Q: The target is the immunity protein Imm1 from Actinopolymorpha, with this sequence: MSTSVCRRPFVLDDDADEVAVIAAHEEGLRVLRGALRRVWVDVITDLPWPAQVQGAVRALGQLAERRHCGQVDIEVDVDDDEQFELVVAVSPFTIGVEGRSETDEEIYSASDNGRGLWLALTPAEEADFRRRLTERGAEPNAVTYQPPRRRR

The starting design is an 83-residue minibinder: QGLLFAVKVDLGSPTEVIYTAGRFKSAFNRAARQKASPEEVQELADYFLKHRDEIKEKATTDTAKQLFAQAEEAKEKAIAASQ

This is the structural model for those sequences.
């Protein structure tokens, strides 16, 4: 029997405060980690990064150099705890993070220096995500259901 | 996401030009990665072409110039992948 799991899309509210923005990115990635198979992150090191993530930016730049890839679409190993946490740290501040599932569906998308966040959650993942946001002090309405896409 | 190829364009400073060029490169790479349809790729390409000359003119830093060239290359690759 195939275990196809139905996902619903959620988006970050345009008016979410910084606490909620950071929490949504971080906990969204952590909740989705078991479903993520491929993750890419954009780290253009010449850009102005907040002080708290400059170490992560530097580490991702070194990873890109070791893999002989550019600063855009740095693929990380989701199963490597250190690499995954680097993506978690920079996701609220970068122009792009893309996460795809084992069925090659996009389930995590971050953009626009943290203001664009879209994630596709199962009911169990949604419950876990909401609990994590509450624990982080995020407003209940910081992330809301978005109607499904009609076409690509 | 329903707006997979939406790219924020801001050319108000050298830093914003770097962001914009990077966003286009990233968007074209994403389109190729997911094998977006020819129609979806052309829509992104048309949006890039709408802004292309201004981005190129305002790309005054080495980083912006490199990202612009890479965005053009990524566009061609995405178009080819969609065929």
């Amino acid at each position: 029997m195939s275990t196809s799991v139905c996902r619903r899309p959620f988006v970050l509210d345009d008016d979410a405060d910084e606490v909620a923005v950071i929490a949504a990115h971080e906990e969204g990635l952590r909740v989705l980690r078991g479903a993520l198979r491929r993750v890419w992150v954009d780290v253009i090191t010449d850009l102005p990064w907040p002080a708290q993530v400059q170490g992560a930016v530097r580490a991702l730049g070194q990873l890109a150099e070791r893999r002989h890839c550019g600063q855009v679409d740095i693929e990380v190993d989701v199963d490597d705890d250190e690499q995954f946490e680097l993506v978690v740290a920079v996701s609220p501040f970068t122009i792009g993070v893309e996460g795809r599932s084992e069925t090659d569906e996009e389930i995590y998308s971050a953009s626009d220096n943290g203001r664009g966040l879209w994630l596709a959650l199962t009911p169990a993942e949604e419950a876990d995500f909401r609990r994590r946001l509450t624990e982080r002090g995020a407003e209940p309405n910081a992330v809301t259901y978005q109607p499904p896409r009609r076409r690509r | 996401q329903g707006l997979l190829f939406a790219v924020k364009v801001d050319l108000g400073s050298p830093t914003e030009v770097i962001y914009t060029a990077g966003r286009f490169k990233s968007a074209f790479n994403r389109a190729a990665r997911q094998k977006a349809s020819p129609e979806e790729v052309q829509e992104l390409a048309d949006y890039f072409l709408k802004h292309r000359d201004e981005i190129k003119e305002k790309a005054t830093t080495d980083t912006a110039k490199q990202l612009f060239a890479q965005a053009e290359e990524a566009k061609e690759k995405a178009i080819a992948a969609s065929q």

What is the site like?

A: It spans strands and loops of Imm1, mixing acidic residues such as D42, D73, E98 and D112 with hydrophobic ones such as W40, L47, I95 and W118. The binder faces it mainly with helix 1, along with helix 3 and its N-terminal loop. All the structures and effects described here are model predictions, untested by experiment.

Q: The binder's E40, in helix 2, has no stable contact with the target. Say we engineer in E40K. Gain, loss, or no real change in binding?

A: No real change is predicted. K40 also makes no lasting contact. Elsewhere, binder R30 gains hydrogen bonds to the backbone of target V97 and A110, binder Q34 bonds to target E106, and binder Y19 leaves target N113, with no apparent net benefit. The starting design remains the reference, the best so far against which each mutant is judged.

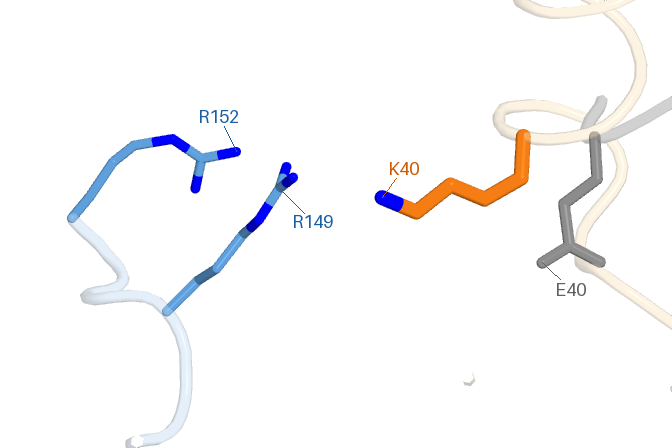
E40K with target R149 and R152, showing the old side chain in gray, the new one in orange and target residues in blue. Here and below, any dashes link polar atoms that lie close in one sampled model; the discussion ignores those that don't recur across predictions.

Q: Binder R30, in helix 1, lies against target E98 and forms a salt bridge with it. Tighter or looser binding after R30K?

A: Tighter, the model says. K30 still rests on E98, but its salt bridge goes to target E106, and it hydrogen-bonds to target S109. Lysine keeps the positive charge, and its compact tip may fit better between these partners. This mutant becomes the reference.

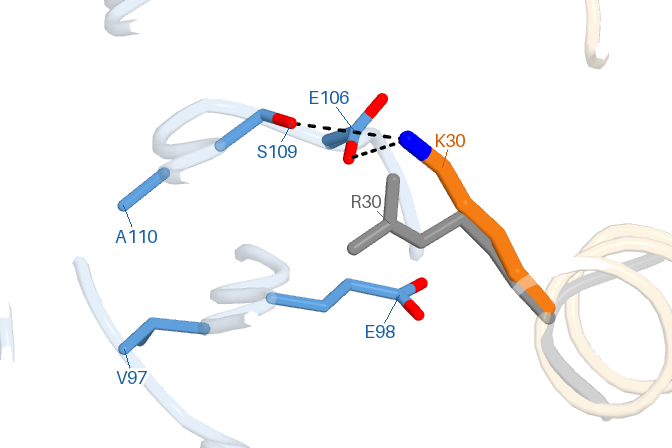
R30K with target V97, E98, E106, S109 and A110.

Q: Binder R33, also in helix 1, leans on target W40 and makes salt bridges with D73 and E98. Tell me whether R33Q affects binding.

A: It seems to: predicted binding weakens. The binder adopts a different pose, with Q33 against target E106 and W118. Neutral glutamine cannot form the salt bridges, which probably help hold the original arrangement.

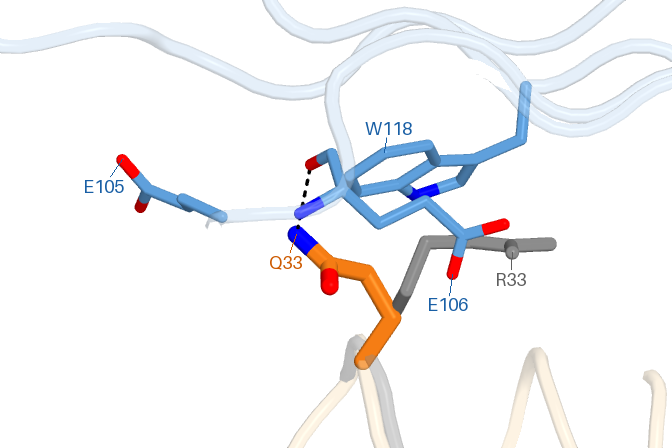
R33Q with target E105, E106 and W118, the old binder overlaid on the new pose.

Q: Binder Y19, in helix 1, touches target L47, I95 and N113. Say we introduce Y19I. Gain, loss, or no real change?

A: No real change in computed binding. I19 keeps L47 and I95 but loses N113, and binder T15 comes away from target P48. Isoleucine apparently serves the hydrophobic patch about as well as the aromatic ring does. The reference keeps Y19.

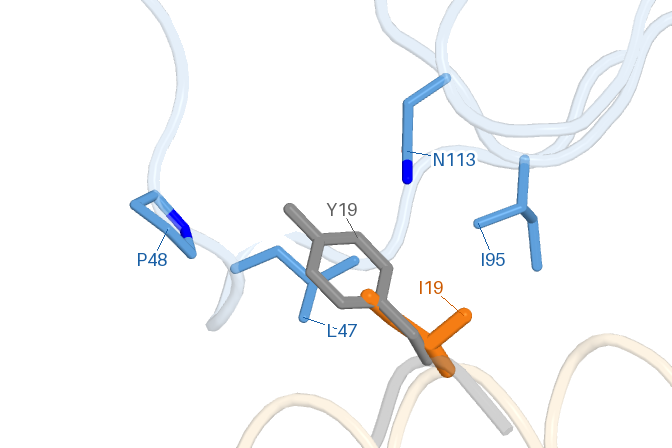
Y19I with target L47, P48, I95 and N113.

Q: Tighter or looser after R33A, which trims the binder arginine spanning target W40, D73 and E98 to a methyl group?

A: Much looser, by prediction. The binder sits differently, and A33 touches target E106. Alanine has neither the charge for the acidic pair nor the length to cover the tryptophan, which likely accounts for the loss.

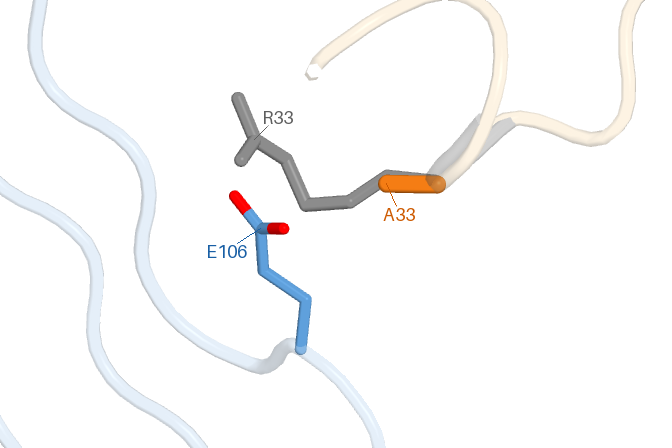
R33A with target E106, the old binder overlaid on the new pose.

Q: In the current reference, binder Q1, in the N-terminal loop, only grazes target Q146. Does Q1G affect binding?

A: It seems to: modelled binding weakens sharply. G1 holds no steady contact, and the pose shifts. Binder R23 leaves target I95, while binder K30 and R33 lose their salt bridges to target E106 and E98, respectively. A new bridge joins binder E40 to target R149. Q1's faint contact hardly explains so large an effect, though glycine's flexibility might unsettle the loop.

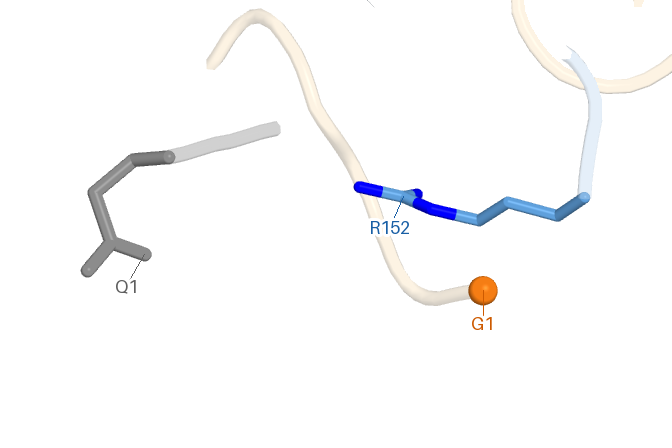
Q1G with target R152, the old binder overlaid on the new pose.

Q: Say we make R33K, putting lysine where the binder's arginine meets target W40, D73 and E98. Gain, loss, or no real change?

A: A large predicted loss. The pose changes, with K33 lying against target E106 and W118 and forming a salt bridge to E106. Positive charge alone seems insufficient. Arginine's broad, flat guanidinium group can engage neighbouring carboxylates while resting on an aromatic ring, which may be why glutamine, alanine and lysine all fall short.

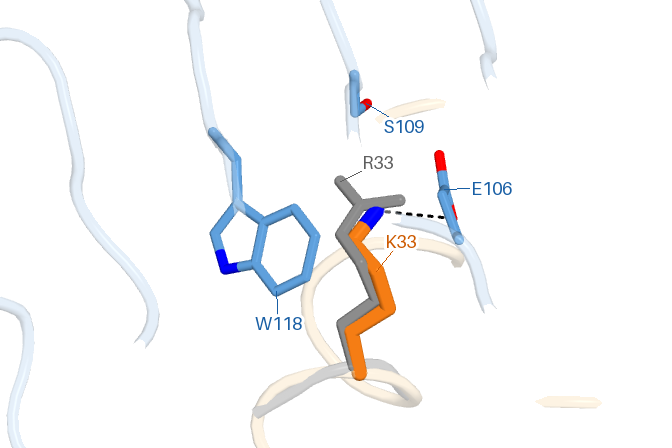
R33K with target E106, S109 and W118, the old binder overlaid on the new pose.

Q: Binder F5, in the N-terminal loop, just brushes target S111. Tighter or looser after F5D?

A: Tighter, as modelled. D5 forms a salt bridge with target R149. The likely benefit is that an underused hydrophobic ring gives way to a charge with a partner: even this largely acidic site has a place for an acid on the binder. F5D joins R30K in the reference.

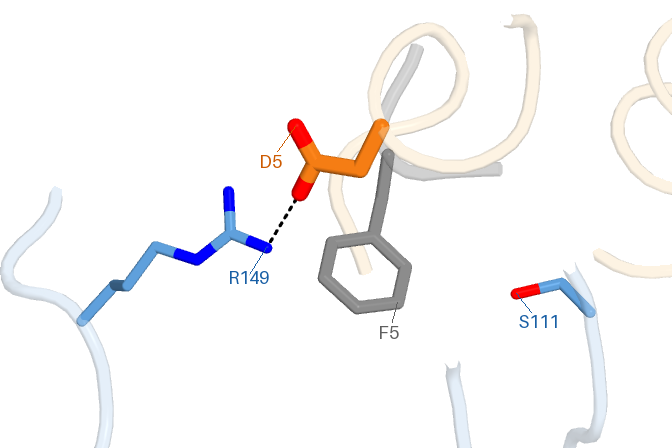
F5D with target S111 and R149.

Q: In this reference, binder Q1 rests against target W118 and hydrogen-bonds to it. Tell me whether Q1Y affects binding.

A: It seems to: binding is expected to weaken. Y1 still lies against W118, but the hydrogen bond is gone, and an aromatic ring apparently does not make up for it. Since glycine also fares poorly, glutamine's combination of reach and polarity may matter here.

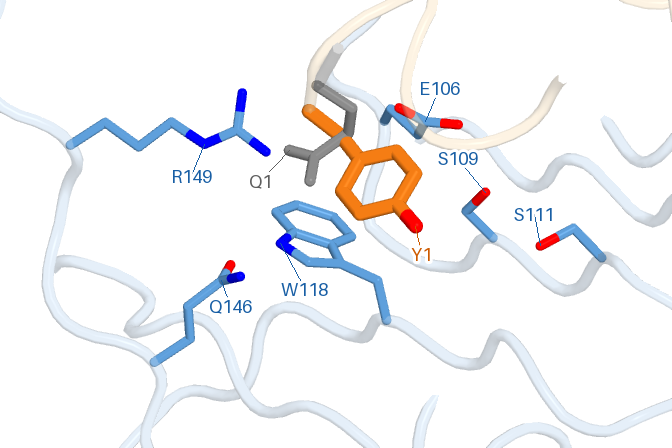
Q1Y with target E106, S109, S111, W118, Q146 and R149.

Q: Say we engineer in Y19Q, where the binder's tyrosine contacts target L47, I95 and N113. Gain, loss, or no real change?

A: A predicted gain. Q19 keeps the packing against L47 and I95 and hydrogen-bonds to N113. Its methylene groups seem to satisfy the hydrophobic patch while its amide suits the polar neighbour. The reference now carries F5D/Y19Q/R30K.

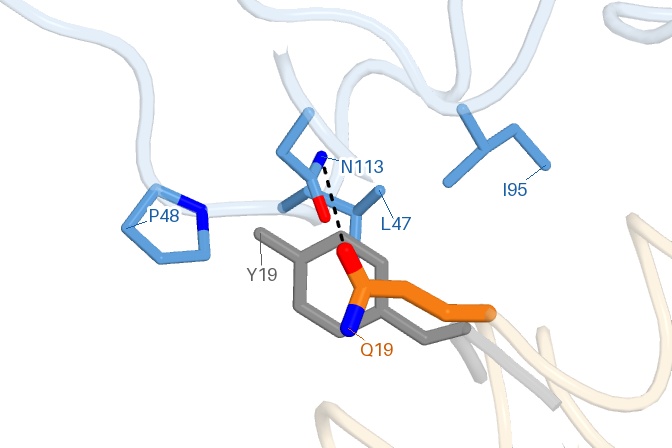
Y19Q with target L47, P48, I95 and N113.

Q: Tighter or looser after Q19V, which replaces that binder glutamine beside target L47, I95 and N113?

A: Far looser in the model. V19 touches L47 and I95 but cannot make the side-chain hydrogen bond to N113. Valine is also short and branched close to the backbone, a shape helices tend to disfavor, which may add to the cost.

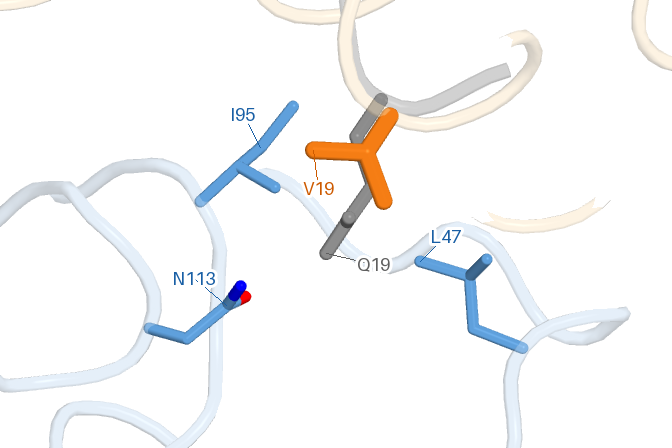
Q19V with target L47, I95 and N113.

Q: Starting again from binder Q19, with its packing and its bond to target N113, does Q19I affect binding?

A: It seems to: computed binding weakens, though less than with valine. I19 retains target L47 and I95 without the N113 bond, and binder D5 loses its bridge to target R149. Isoleucine's extra carbon may fill the patch better than valine can. The result fits its earlier tie with tyrosine, since glutamine outperforms both.

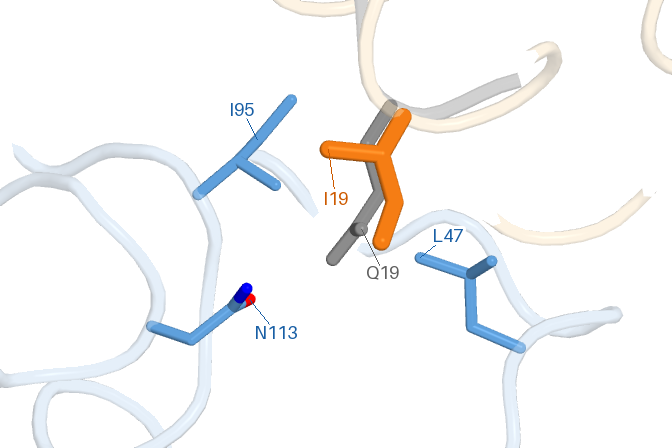
Q19I with target L47, I95 and N113.

Q: Binder S26, in helix 1, hydrogen-bonds to target D42. Say we introduce S26A. Gain, loss, or no real change?

A: A large loss is predicted. The binder takes another pose, in which A26 only skims target S111. The substitution removes just a hydroxyl, suggesting that the bond to D42 helps position the helix.

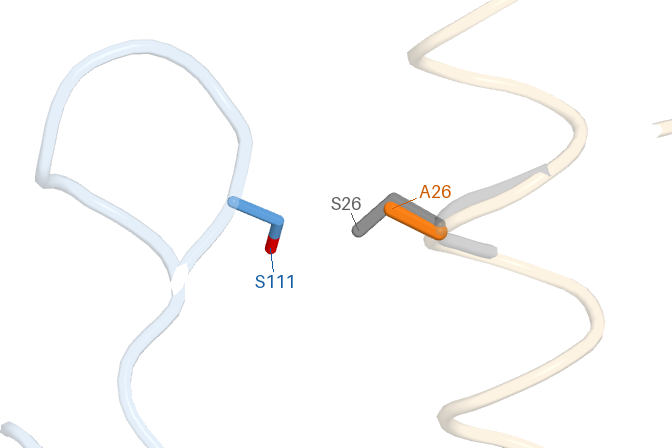
S26A with target S111, the old binder overlaid on the new pose.

Q: Binder N29, in helix 1, sits against target D73 and hydrogen-bonds to it. Tighter or looser after N29S?

A: Neither, really, according to the prediction. S29 gives up the packing but keeps the hydrogen bond. Binder K25 also gains a salt bridge to D73 and a hydrogen bond to the backbone of target V72, perhaps offsetting the smaller side chain. The reference keeps N29.

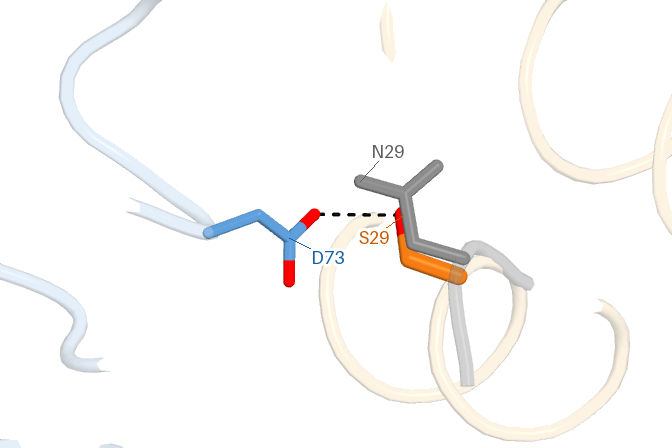
N29S with target D73.

Q: Tell me whether S26R, replacing the binder serine that bonds to target D42, affects binding.

A: It doesn't appear to in the model. R26 lies against target D42 and G96 and forms salt bridges with D42 and E98. Unlike alanine, it keeps D42 engaged, which may explain why it is tolerated. The cost of confining a long, charged side chain could cancel its added contacts. S26 stays.

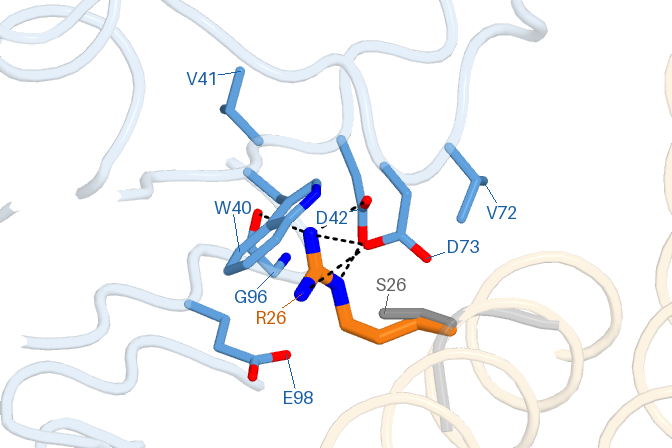
S26R with target W40, V41, D42, V72, D73, G96 and E98.

Q: Binder R33 still meets target W40, D73 and E98. Say we make R33A with F5D and Y19Q now in place. Gain, loss, or no real change?

A: Again a large predicted loss. The binder is repositioned, this time with A33 against target W118. The improvements elsewhere apparently cannot stand in for the arginine.

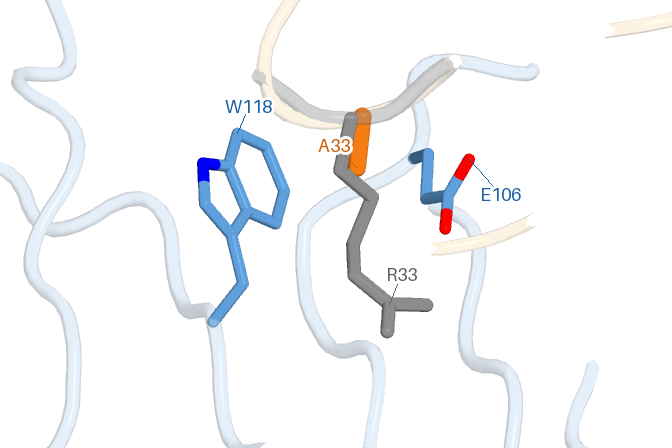
R33A with target E106 and W118, the old binder overlaid on the new pose.

Q: Binder P38, in helix 2, has no persistent contact with the target. Tighter or looser after P38K?

A: Neither, really, as computed. K38 finds no steady partner either, so the position probably lies outside the interface. The reference is unchanged.

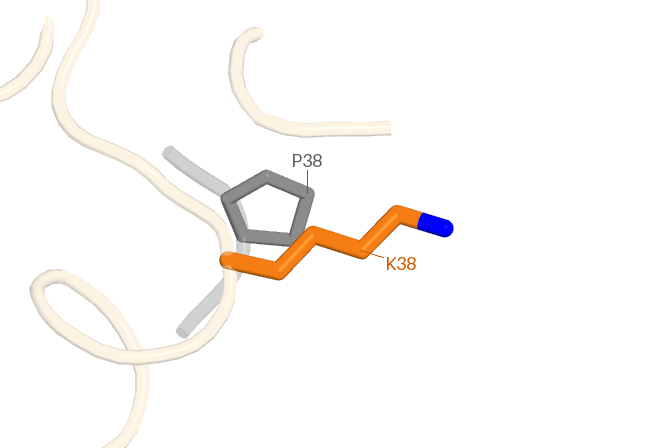
P38K, with no target residue near enough to be drawn.

Q: Which design comes out best overall?

A: The F5D/Y19Q/R30K mutant. It is predicted to bind far better than the starting design, and its interface is modelled with confidence. Its sequence is: QGLLDAVKVDLGSPTEVIQTAGRFKSAFNKAARQKASPEEVQELADYFLKHRDEIKEKATTDTAKQLFAQAEEAKEKAIAASQ

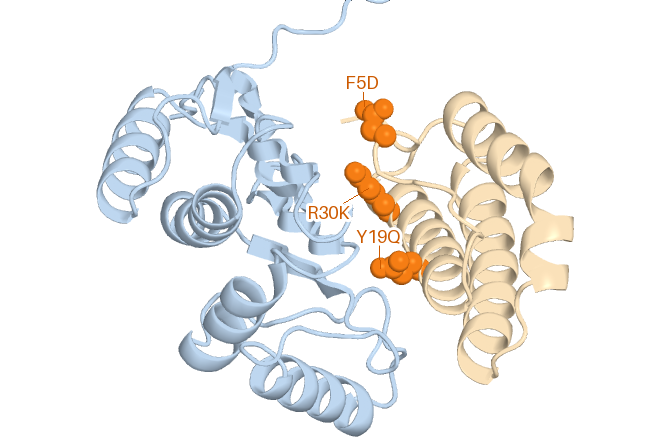
The whole final complex, with the target in pale blue, the binder in pale orange and the F5D/Y19Q/R30K side chains as orange spheres.

Q: So what does this target want from a binder?

A: The predictions favor a helix that offers precisely placed positive charges and hydrogen-bond donors to the acidic surface. Binder position 33 calls for arginine against target W40, D73 and E98, whereas position 30 does better with lysine, reaching target E106. Position 26 needs a donor for target D42, either serine or arginine, and position 29 accepts asparagine or serine for target D73. At position 19, glutamine is preferred, covering target L47 and I95 while bonding to N113.

In the binder's N-terminal loop, the predictions favor Q1 against target W118 and D5 opposite target R149. Other modelled contacts, not probed by substitution, include binder K8 and R23 with target D112, binder I18 and L67 with target I44, and binder T63 with target D46.

They argue against replacing the binder's R33, even with lysine, and against alanine at 26, valine or isoleucine in place of Q19, and glycine or tyrosine at 1. Adding lysine at 38 or 40, where it has no steady partner, brings no expected gain.